# Substitutions in a nanobody against a Streptomyces HEPN domain-containing protein

Target, a Streptomyces HEPN domain-containing protein (possibly a single domain of it): MRETSRPSNVALGHITLGGSLYEDPQTPQDWEDVALERRSDAVELRRAERHVACLYYLGFTAECFAKALCVARGRTVPRGRDGHNVLVILEQAGFSPQVLPQEVRSFLADRDVALRYQPVLPEDVKIEDEIRAANRFVSWCTTQLRRRSRTHSTGARRRNAP

Starting nanobody (VHH, 117 residues): QVQLVESGGGLVQPGGSLRLSCAASRSISRIDEMGWYRQAPGKERESVASHYRLGGTLYADSVKGRFTISRDNAKNTVYLQMNSLKPEDTAVYYCTTVEPGSDPLSWGQGTQVTVSS

The predicted pose of the binder on its target:
């Protein structure tokens, strides 16, 4: 039975209390579950027009998906400062960022935890473009996670279009 | 490949409404992103609205509050409800999809919307 007294929405990536009240996610599915919760939070924040918080939570979404990929490929999950650098996490998982579209790479490169200290987004940052890029990264990640564990069960069918 | 067929365009007066439909040749229930782009004469295509399977919608600032995107998975159809139409909404409207693992957007052939008195 899960302990209900613990804060359920404490973000693990930026509030790490080594030896803390909360264990890191263990499986690819555990990391993906966290990522999807943070994405759901970002959707609500966008609806409430909370743009900085929305973008910050999309950063968590991306970070957690990248960590899911690390675990799925049997790789060590980066910690500390590198644990917040999505491009580093992807390379650790064995993926070149160059397989991603430029807008997705730009979104990932701009993930900086110092965003949480900003009252507004810079004028040249359009939240809609960031959300679109984040969602395309999520779609790419879920495809990689499913190809590893689900789609190969039929053996013959992933050569052609989706 | 998903084939997309837009319909519902036409000529409408300023302040009027139109509902665009996009029929897909395959099930859309697992398509992560579906949306609408438009291209006005002499301009680049721009995103108008996006609908995400995992939740959330996006709208261009110029249409926010006036346009609504929705999906009907049972009919394999995406809709764009366009209210309070303005002359600057005149464009060819394209339905789009981004399938899981696909880099290029799939596009329909477009439907013309003309807002004029």
């Amino acid at each position: 039975m899960r302990e209900t007294s613990r804060p359920s929405n404490v973000a693990l990536g930026h509030i790490t209390l080594g030896g803390s009240l909360y264990e890191d996610p263990q499986t690819p599915q555990d990391w993906e579950d966290v990522a999807l919760e943070r994405r759901s939070d970002a959707v609500e924040l966008r609806r409430a027009e909370r743009h900085v918080a929305c973008l910050y939570y999309l950063g968590f979404t991306a970070e957690c998906f990248a960590k899911a990929l690390c675990v799925a490929r049997g790789r060590t999950v980066p910690r500390g400062r590198d644990g917040h650098n999505v491009l580093v996490i992807l390379e650790q998982a064995g993926f070149s960022p160059q397989v991603l579209p430029q807008e997705v790479r730009s979104f990932l490169a701009d993930r900086d935890v110092a965003l949480r200290y900003q009252p507004v987004l810079p004028e040249d940052v359009k939240i809609e473009d960031e959300i679109r890029a984040a969602n395309r990264f999520v779609s790419w990640c879920t495809t990689q996670l499913r190809r590893r564990s689900r789609t190969h069960s039929t053996g013959a069918r992933r050569r052609n279009a989706p | 490949q998903v084939q997309l067929v837009e319909s519902g365009g036409g000529l409408v007066q300023p302040g009027g409404s139109l509902r665009l439909s996009c029929a897909a040749s395959r099930s859309i229930s697992r398509i992560d992103e579906m949306g609408w782009y438009r291209q006005a004469p002499g301009k680049e295509r721009e995103s108008v609205a996006s609908h995400y399977r995992l939740g959330g919608t996006l709208y261009a600032d110029s249409v926010k509050g006036r346009f609504t995107i929705s999906r009907d998975n049972a009919k394999n159809t995406v809709y764009l409800q366009m209210n309070s139409l303005k002359p600057e909404d005149t464009a060819v409207y394209y339905c789009t999809t981004v399938e899981p693992g696909s880099d290029p957007l799939s596009w329909g052939q477009g439907t013309q919307v003309t807002v004029s008195s």

The site is mostly helical. It includes the target's L36, R39, V43 and R46, a stretch from E128 to R146, and the loop residue P101. All structures and outcomes here come from computational prediction and have not been tested experimentally. Residues are numbered sequentially along each chain, not by an antibody scheme.

At the start, the binder's CDR1 meets the target's S139 through D32 and R136 through E33. CDR2 lies against the target's R39, E128, I131, R132 and N135, while CDR3 reaches R136 and T143. Each round alters the template, meaning the best design so far, and is compared with it.

## Round 1: Y52R and Y59F

With Y52R and Y59F together in CDR2, the design is expected to be a much weaker binder. In the template, Y52 packs against the target's N135 and Y59 only grazes E128. The variant has no reliable placement on the target. Arginine may be unwelcome near the target's R39 and R132, but the effects of the paired substitutions cannot be separated.

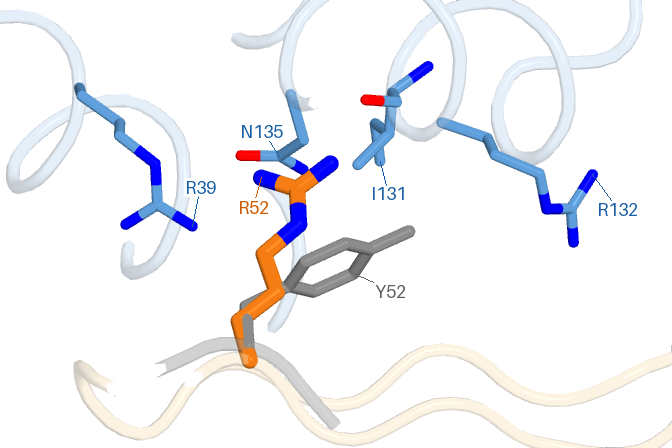
Y52R laid onto the template's pose near target R39, I131, R132 and N135, with the old side chain gray, the new one orange and target residues blue. Each close-up shows one of several predicted models, with close polar atoms joined by dashes; only those that persist from model to model count as bonds in the text.

## Round 2: L58M

L58M, also in CDR2, is expected to give a far weaker binder. The leucine rests against the target's E128, I131 and R132, whereas the methionine variant cannot be positioned with confidence. Both side chains are hydrophobic, so this patch may depend on leucine's compact, branched shape.

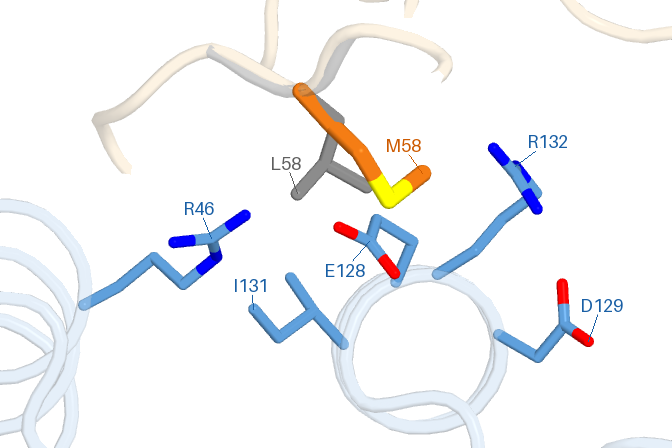
L58M overlaid on the template's pose, with target R46, E128, D129, I131 and R132.

## Round 3: G55W

The CDR2 substitution G55W makes for a much weaker predicted binder. G55 forms a backbone hydrogen bond to the target's R39, and with tryptophan no dependable binding arrangement emerges. A backbone approaching the target this closely probably leaves little room for a large ring system.

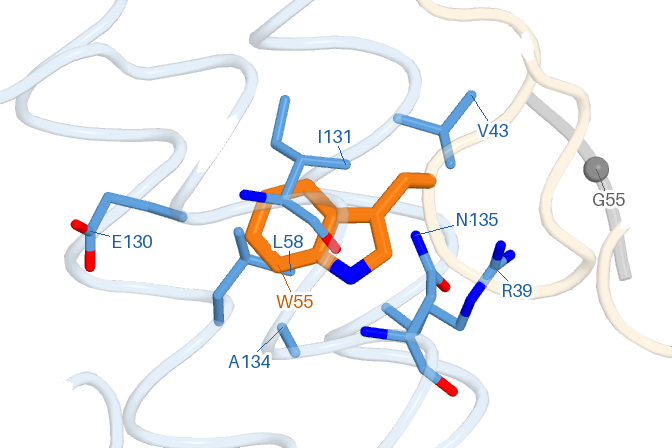
G55W placed on the template's pose among target R39, V43, I131, A134 and N135.

## Round 4: G55S

G55S is likewise expected to be a far weaker binder. Its placement is uncertain, so the backbone bond from position 55 to the target's R39 can no longer be assigned. Since even serine is poorly tolerated, the loop may need either no side chain here or a backbone conformation that glycine adopts most easily.

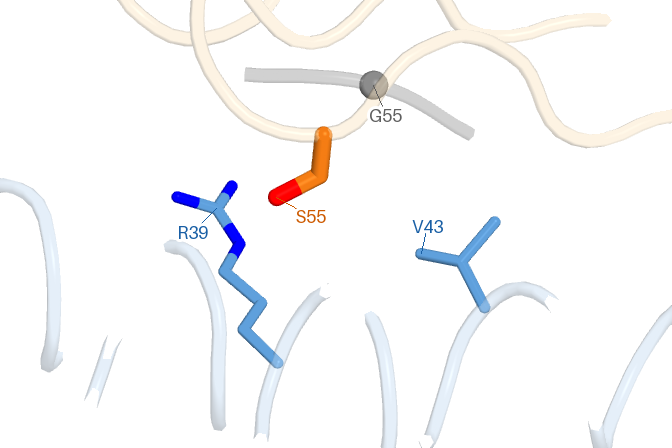
G55S beside target R39 and V43.

## Round 5: L54Y

A much weaker binder is expected from L54Y in CDR2. The binder's L54 also hydrogen bonds to the target's R39 through its backbone, but the tyrosine variant finds no well-defined position. Tyrosine has the same backbone groups, which suggests that its larger side chain disturbs how the loop sits.

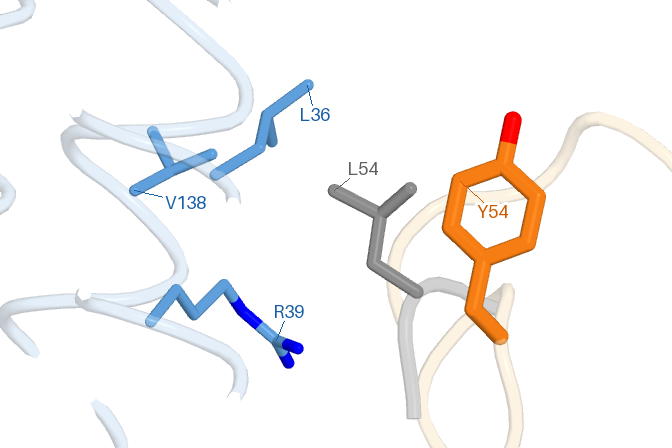
L54Y superimposed on the template's pose, near target L36, R39 and V138.

## Round 6: Y52N and E99V

Combining Y52N in CDR2 with E99V in CDR3 is expected to yield a far weaker binder. Before the change, Y52 lies against the target's N135 and E99 brushes S139; afterwards, the complex is not reliably modelled. Asparagine gives up the aromatic surface, and valine removes a negative charge facing an arginine-rich site. Either could be responsible.

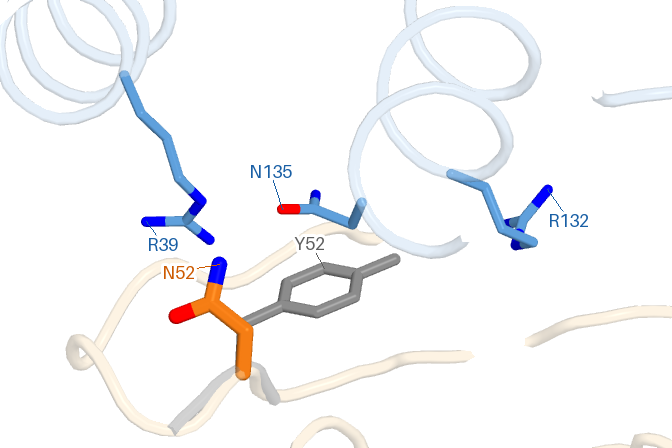
Y52N shown on the template's pose, with target R39, R132 and N135.

## Round 7: P100A

The design carrying P100A in CDR3 is expected to be a stronger binder, and it becomes the template. Alanine, like the proline before it, makes only marginal contact with the target's S139 and T143. The binder's neighbouring G101 loses its backbone hydrogen bond to T143. Removing the proline ring may let the loop adjust, but the contacts do not explain the gain.

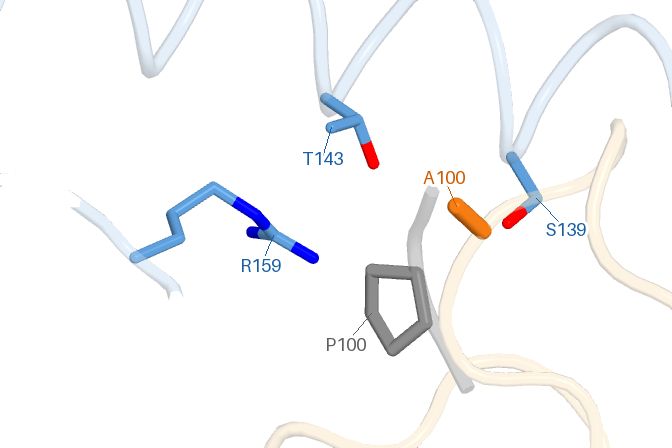
P100A with target S139, T143 and R159.

## Round 8: L58E

L58E in CDR2 is expected to produce a much weaker binder. Leucine's packing on the target's E128, I131 and R132 gives way to an uncertain placement. Although glutamate could in principle pair with R132, it would also put a charge beside the acidic E128 and the nonpolar I131. As with methionine, the loss of leucine's shape may matter too.

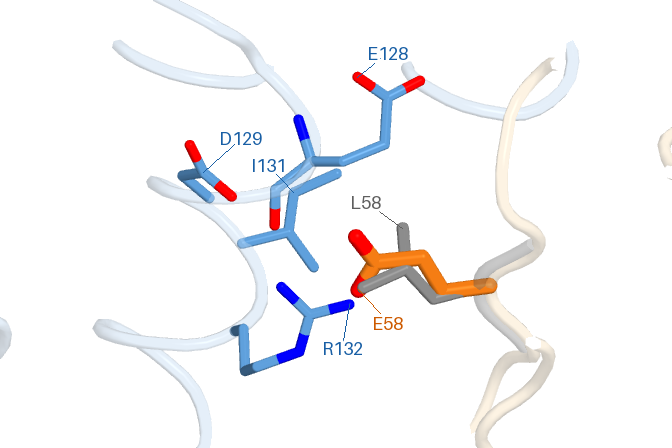
L58E overlaid on the template's pose, with target E128, D129, I131 and R132.

## Round 9: Y52P

With Y52P alone, the expectation is a far weaker binder. The CDR2 tyrosine that covers the target's N135 is gone, and no trustworthy complex is obtained. Every design lacking Y52 has fared poorly, consistent with a need for its ring, although proline may also distort the backbone.

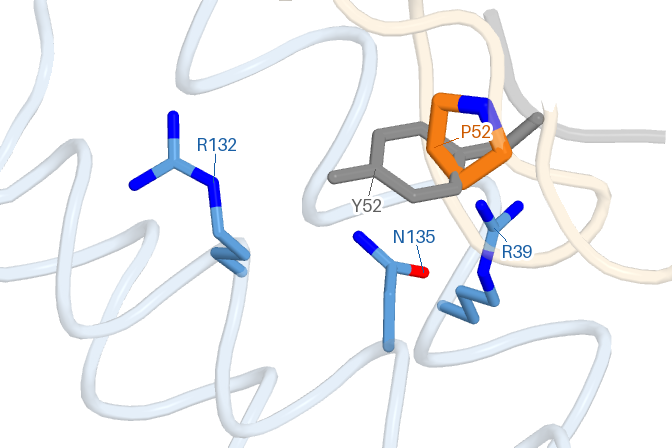
Y52P laid onto the template's pose, near target R39, R132 and N135.

## Round 10: Y59F and S102K

Y59F in CDR2, paired with S102K in CDR3, is expected to make a much weaker binder. Position 59 grazes the target's E128 with or without its hydroxyl. The binder's S102 lightly touches the target's V99, P101 and W140, whereas K102 holds no consistent contact, and the nanobody shifts on the target. A long, positive side chain may suit this partly nonpolar spot badly, but neither substitution is tested alone.

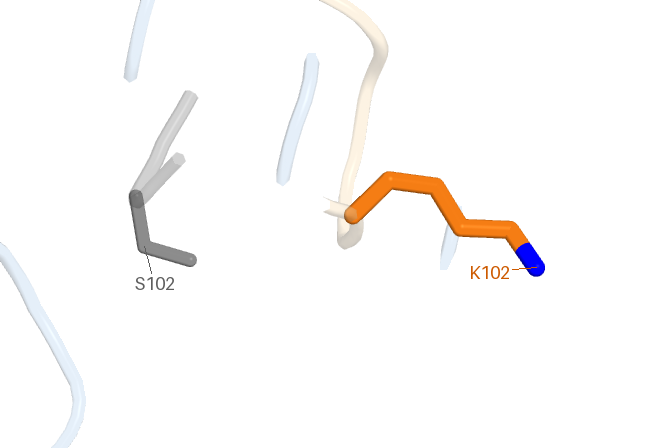
S102K with the earlier binder laid onto the new pose, where no target residue is close enough to be drawn.

## Round 11: V98Y

A stronger binder is expected from V98Y in CDR3, which is carried forward alongside P100A. Tyrosine packs against the target's R136, as valine does, and the binder's A100 now packs on the target's W140. An aromatic ring offers a broad face to an arginine side chain, and the new contact suggests that the loop also settles more closely onto the helix.

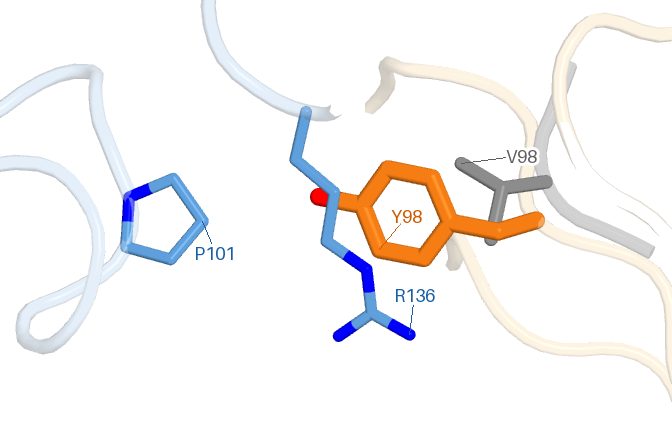
V98Y next to target P101 and R136.

## Round 12: G55R and L58N

Together, the CDR2 substitutions G55R and L58N are expected to give a far weaker binder. They replace the glycine bonded to the target's R39 and the leucine seated on E128, I131 and R132, leaving the binding geometry unresolved. Arginine brings bulk and like charge toward R39, while asparagine is a polar partner for I131. Both positions have already proved sensitive, so either may account for the result.

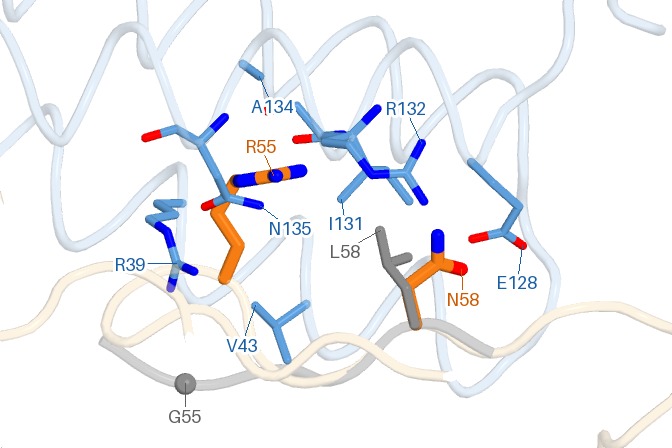
G55R and L58N placed on the template's pose, with target R39, V43, E128, I131, R132 and N135.

## Round 13: A100P and L105I

With A100P and L105I in CDR3, the design is expected to be a stronger binder and takes over as the template, retaining Y98. The restored proline packs against the target's S139 as well as W140, whereas alanine packs only on W140. Position 105 remains at the fringe of the target's R136 as either leucine or isoleucine.

Proline may fit better now that Y98 is present, since in the starting design it scarcely reaches the helix. Isoleucine could also influence the loop's shape, however, and the gain cannot be assigned to either substitution.

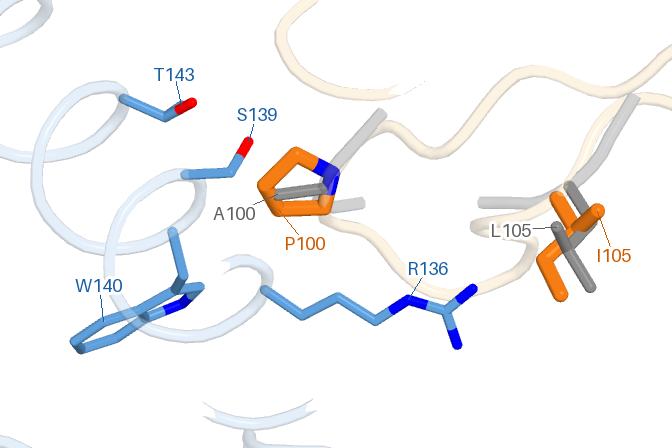
A100P and L105I with target R136, S139, W140 and T143.

## Round 14: Y98D

Y98D in CDR3 leaves a much weaker predicted binder. Aspartate forms a salt bridge with the target's R136 in place of tyrosine's packing. Meanwhile, the binder's E33 loses its own salt bridge to R136, and P100 no longer packs on the target's S139 and W140. The new acid appears to compete with E33 while giving up the bulk that supports the loop, so an attractive charge pair comes at a net cost.

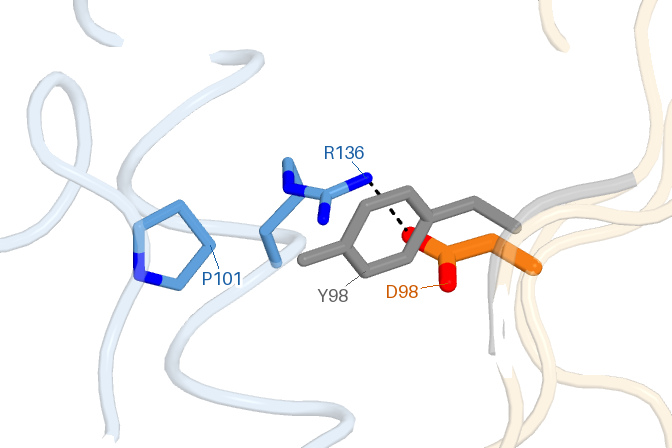
Y98D next to target P101 and R136.

## Round 15: L54I

The CDR2 variant L54I is expected to be a far weaker binder. In the current template, L54 both hydrogen bonds to the target's R39 through its backbone and packs against it. Isoleucine keeps the bond but loses the packing. Taken with L54Y, this suggests that the position is selective for side-chain shape, down to where the chain branches.

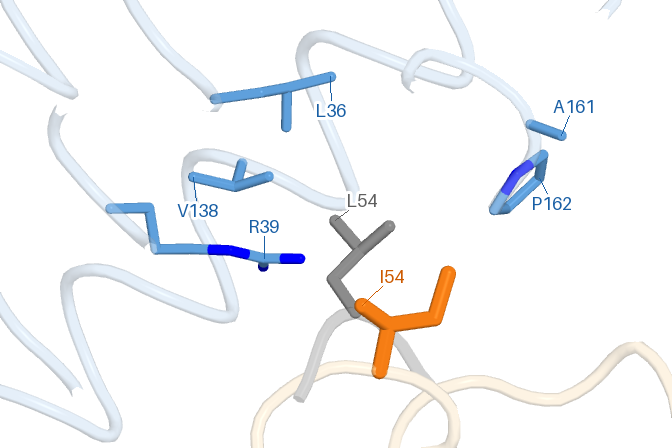
L54I with target L36, R39, V138, A161 and P162.

## Round 16: P100I

A weaker binder is expected when P100I is introduced into CDR3. Isoleucine still packs on the target's S139 and W140, so the local contacts do not account for the decline. Farther away, the binder's L54 stops packing on the target's R39, and the binder's R53 moves away from the like-charged R146 of the target. The larger residue may nudge the whole nanobody, with the lost packing outweighing any relief of repulsion.

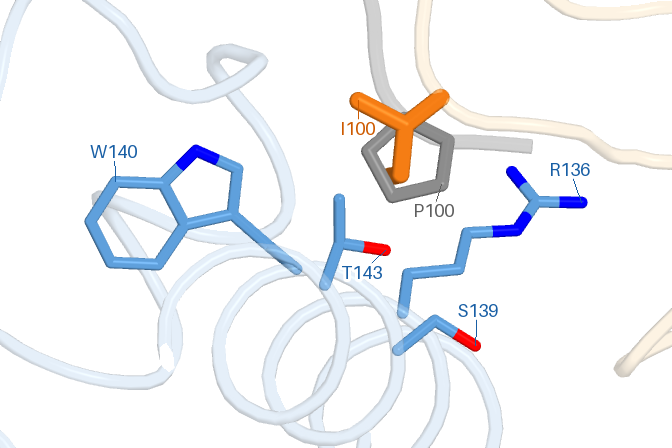
P100I with target R136, S139, W140 and T143.

## Round 17: D32S

D32S in CDR1 is expected to result in a much weaker binder. The aspartate hydrogen bonds to the target's S139 and packs against it. With serine, the nanobody adopts a different orientation, in which position 32 merely skims the target's S106. Serine is shorter and uncharged, and it apparently cannot replace a contact that helps fix the binder on this helix.

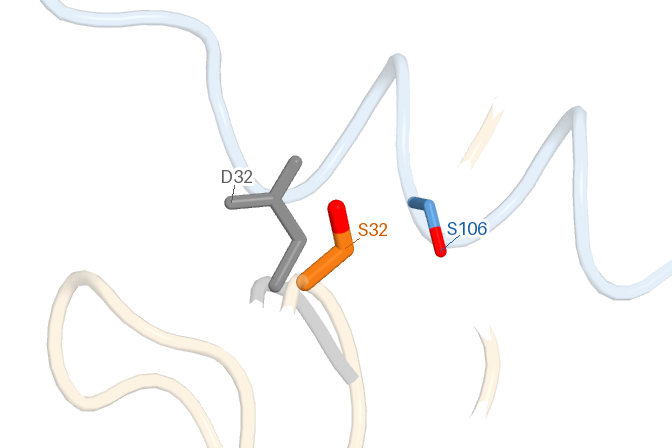
D32S near target S106, with the earlier binder laid onto the new pose.

## Round 18: L58Y

For L58Y in CDR2, the prediction is a far weaker binder. The template's leucine fits against the target's E128, I131 and R132, but the tyrosine variant has no credible placement. Flexible, acidic and aromatic replacements have each done poorly on their own, which points to a close steric match for leucine.

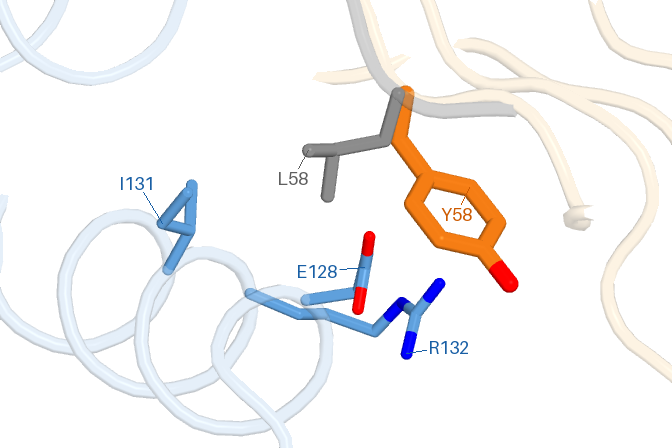
L58Y overlaid on the template's pose, with target E128, I131 and R132.

## The final design

The best design is the template from round 13. It differs from the start by V98Y and L105I, since position 100 has returned to proline. It is expected to be a much stronger binder than the starting nanobody, and its interface is predicted with confidence.

Final sequence: QVQLVESGGGLVQPGGSLRLSCAASRSISRIDEMGWYRQAPGKERESVASHYRLGGTLYADSVKGRFTISRDNAKNTVYLQMNSLKPEDTAVYYCTTYEPGSDPISWGQGTQVTVSS

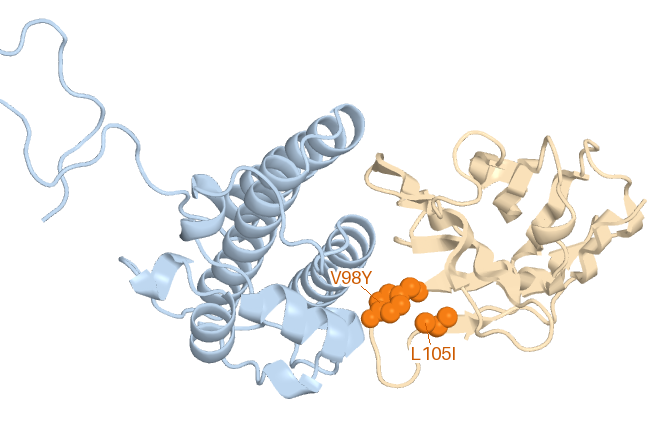
The whole final complex, with the target pale blue, the binder pale orange and the side chains that differ from the start as orange spheres.

## What this target wants from a binder

The predictions favor a closely fitted CDR2. The binder's L54 and G55 present their backbone to the target's R39, with leucine adding packing and glycine probably allowing the close approach. The binder's Y52 supplies an aromatic ring against the target's N135, and its L58 provides a branched, nonpolar contact with E128, I131 and R132. Even conservative replacements at positions 54, 55 and 58 are disfavored.

Along the target's helix from R136 to W140, the predictions favor acidic residues in CDR1 and packing from CDR3. The binder's D32 hydrogen bonds to S139, and its E33 pairs with R136. Tyrosine at binder position 98 covers R136, and proline at 100, in the company of Y98 and I105, rests on S139 and W140. An aspartate at 98, a serine at 32 and an isoleucine at 100 are best avoided.

The binder's framework S47 also hydrogen bonds to the target's R132, while its R53, D61 and K64 sit near like charges on the target's R146, E128 and R46, respectively. These binder positions remain unvaried, so the predictions do not show whether changing them would help.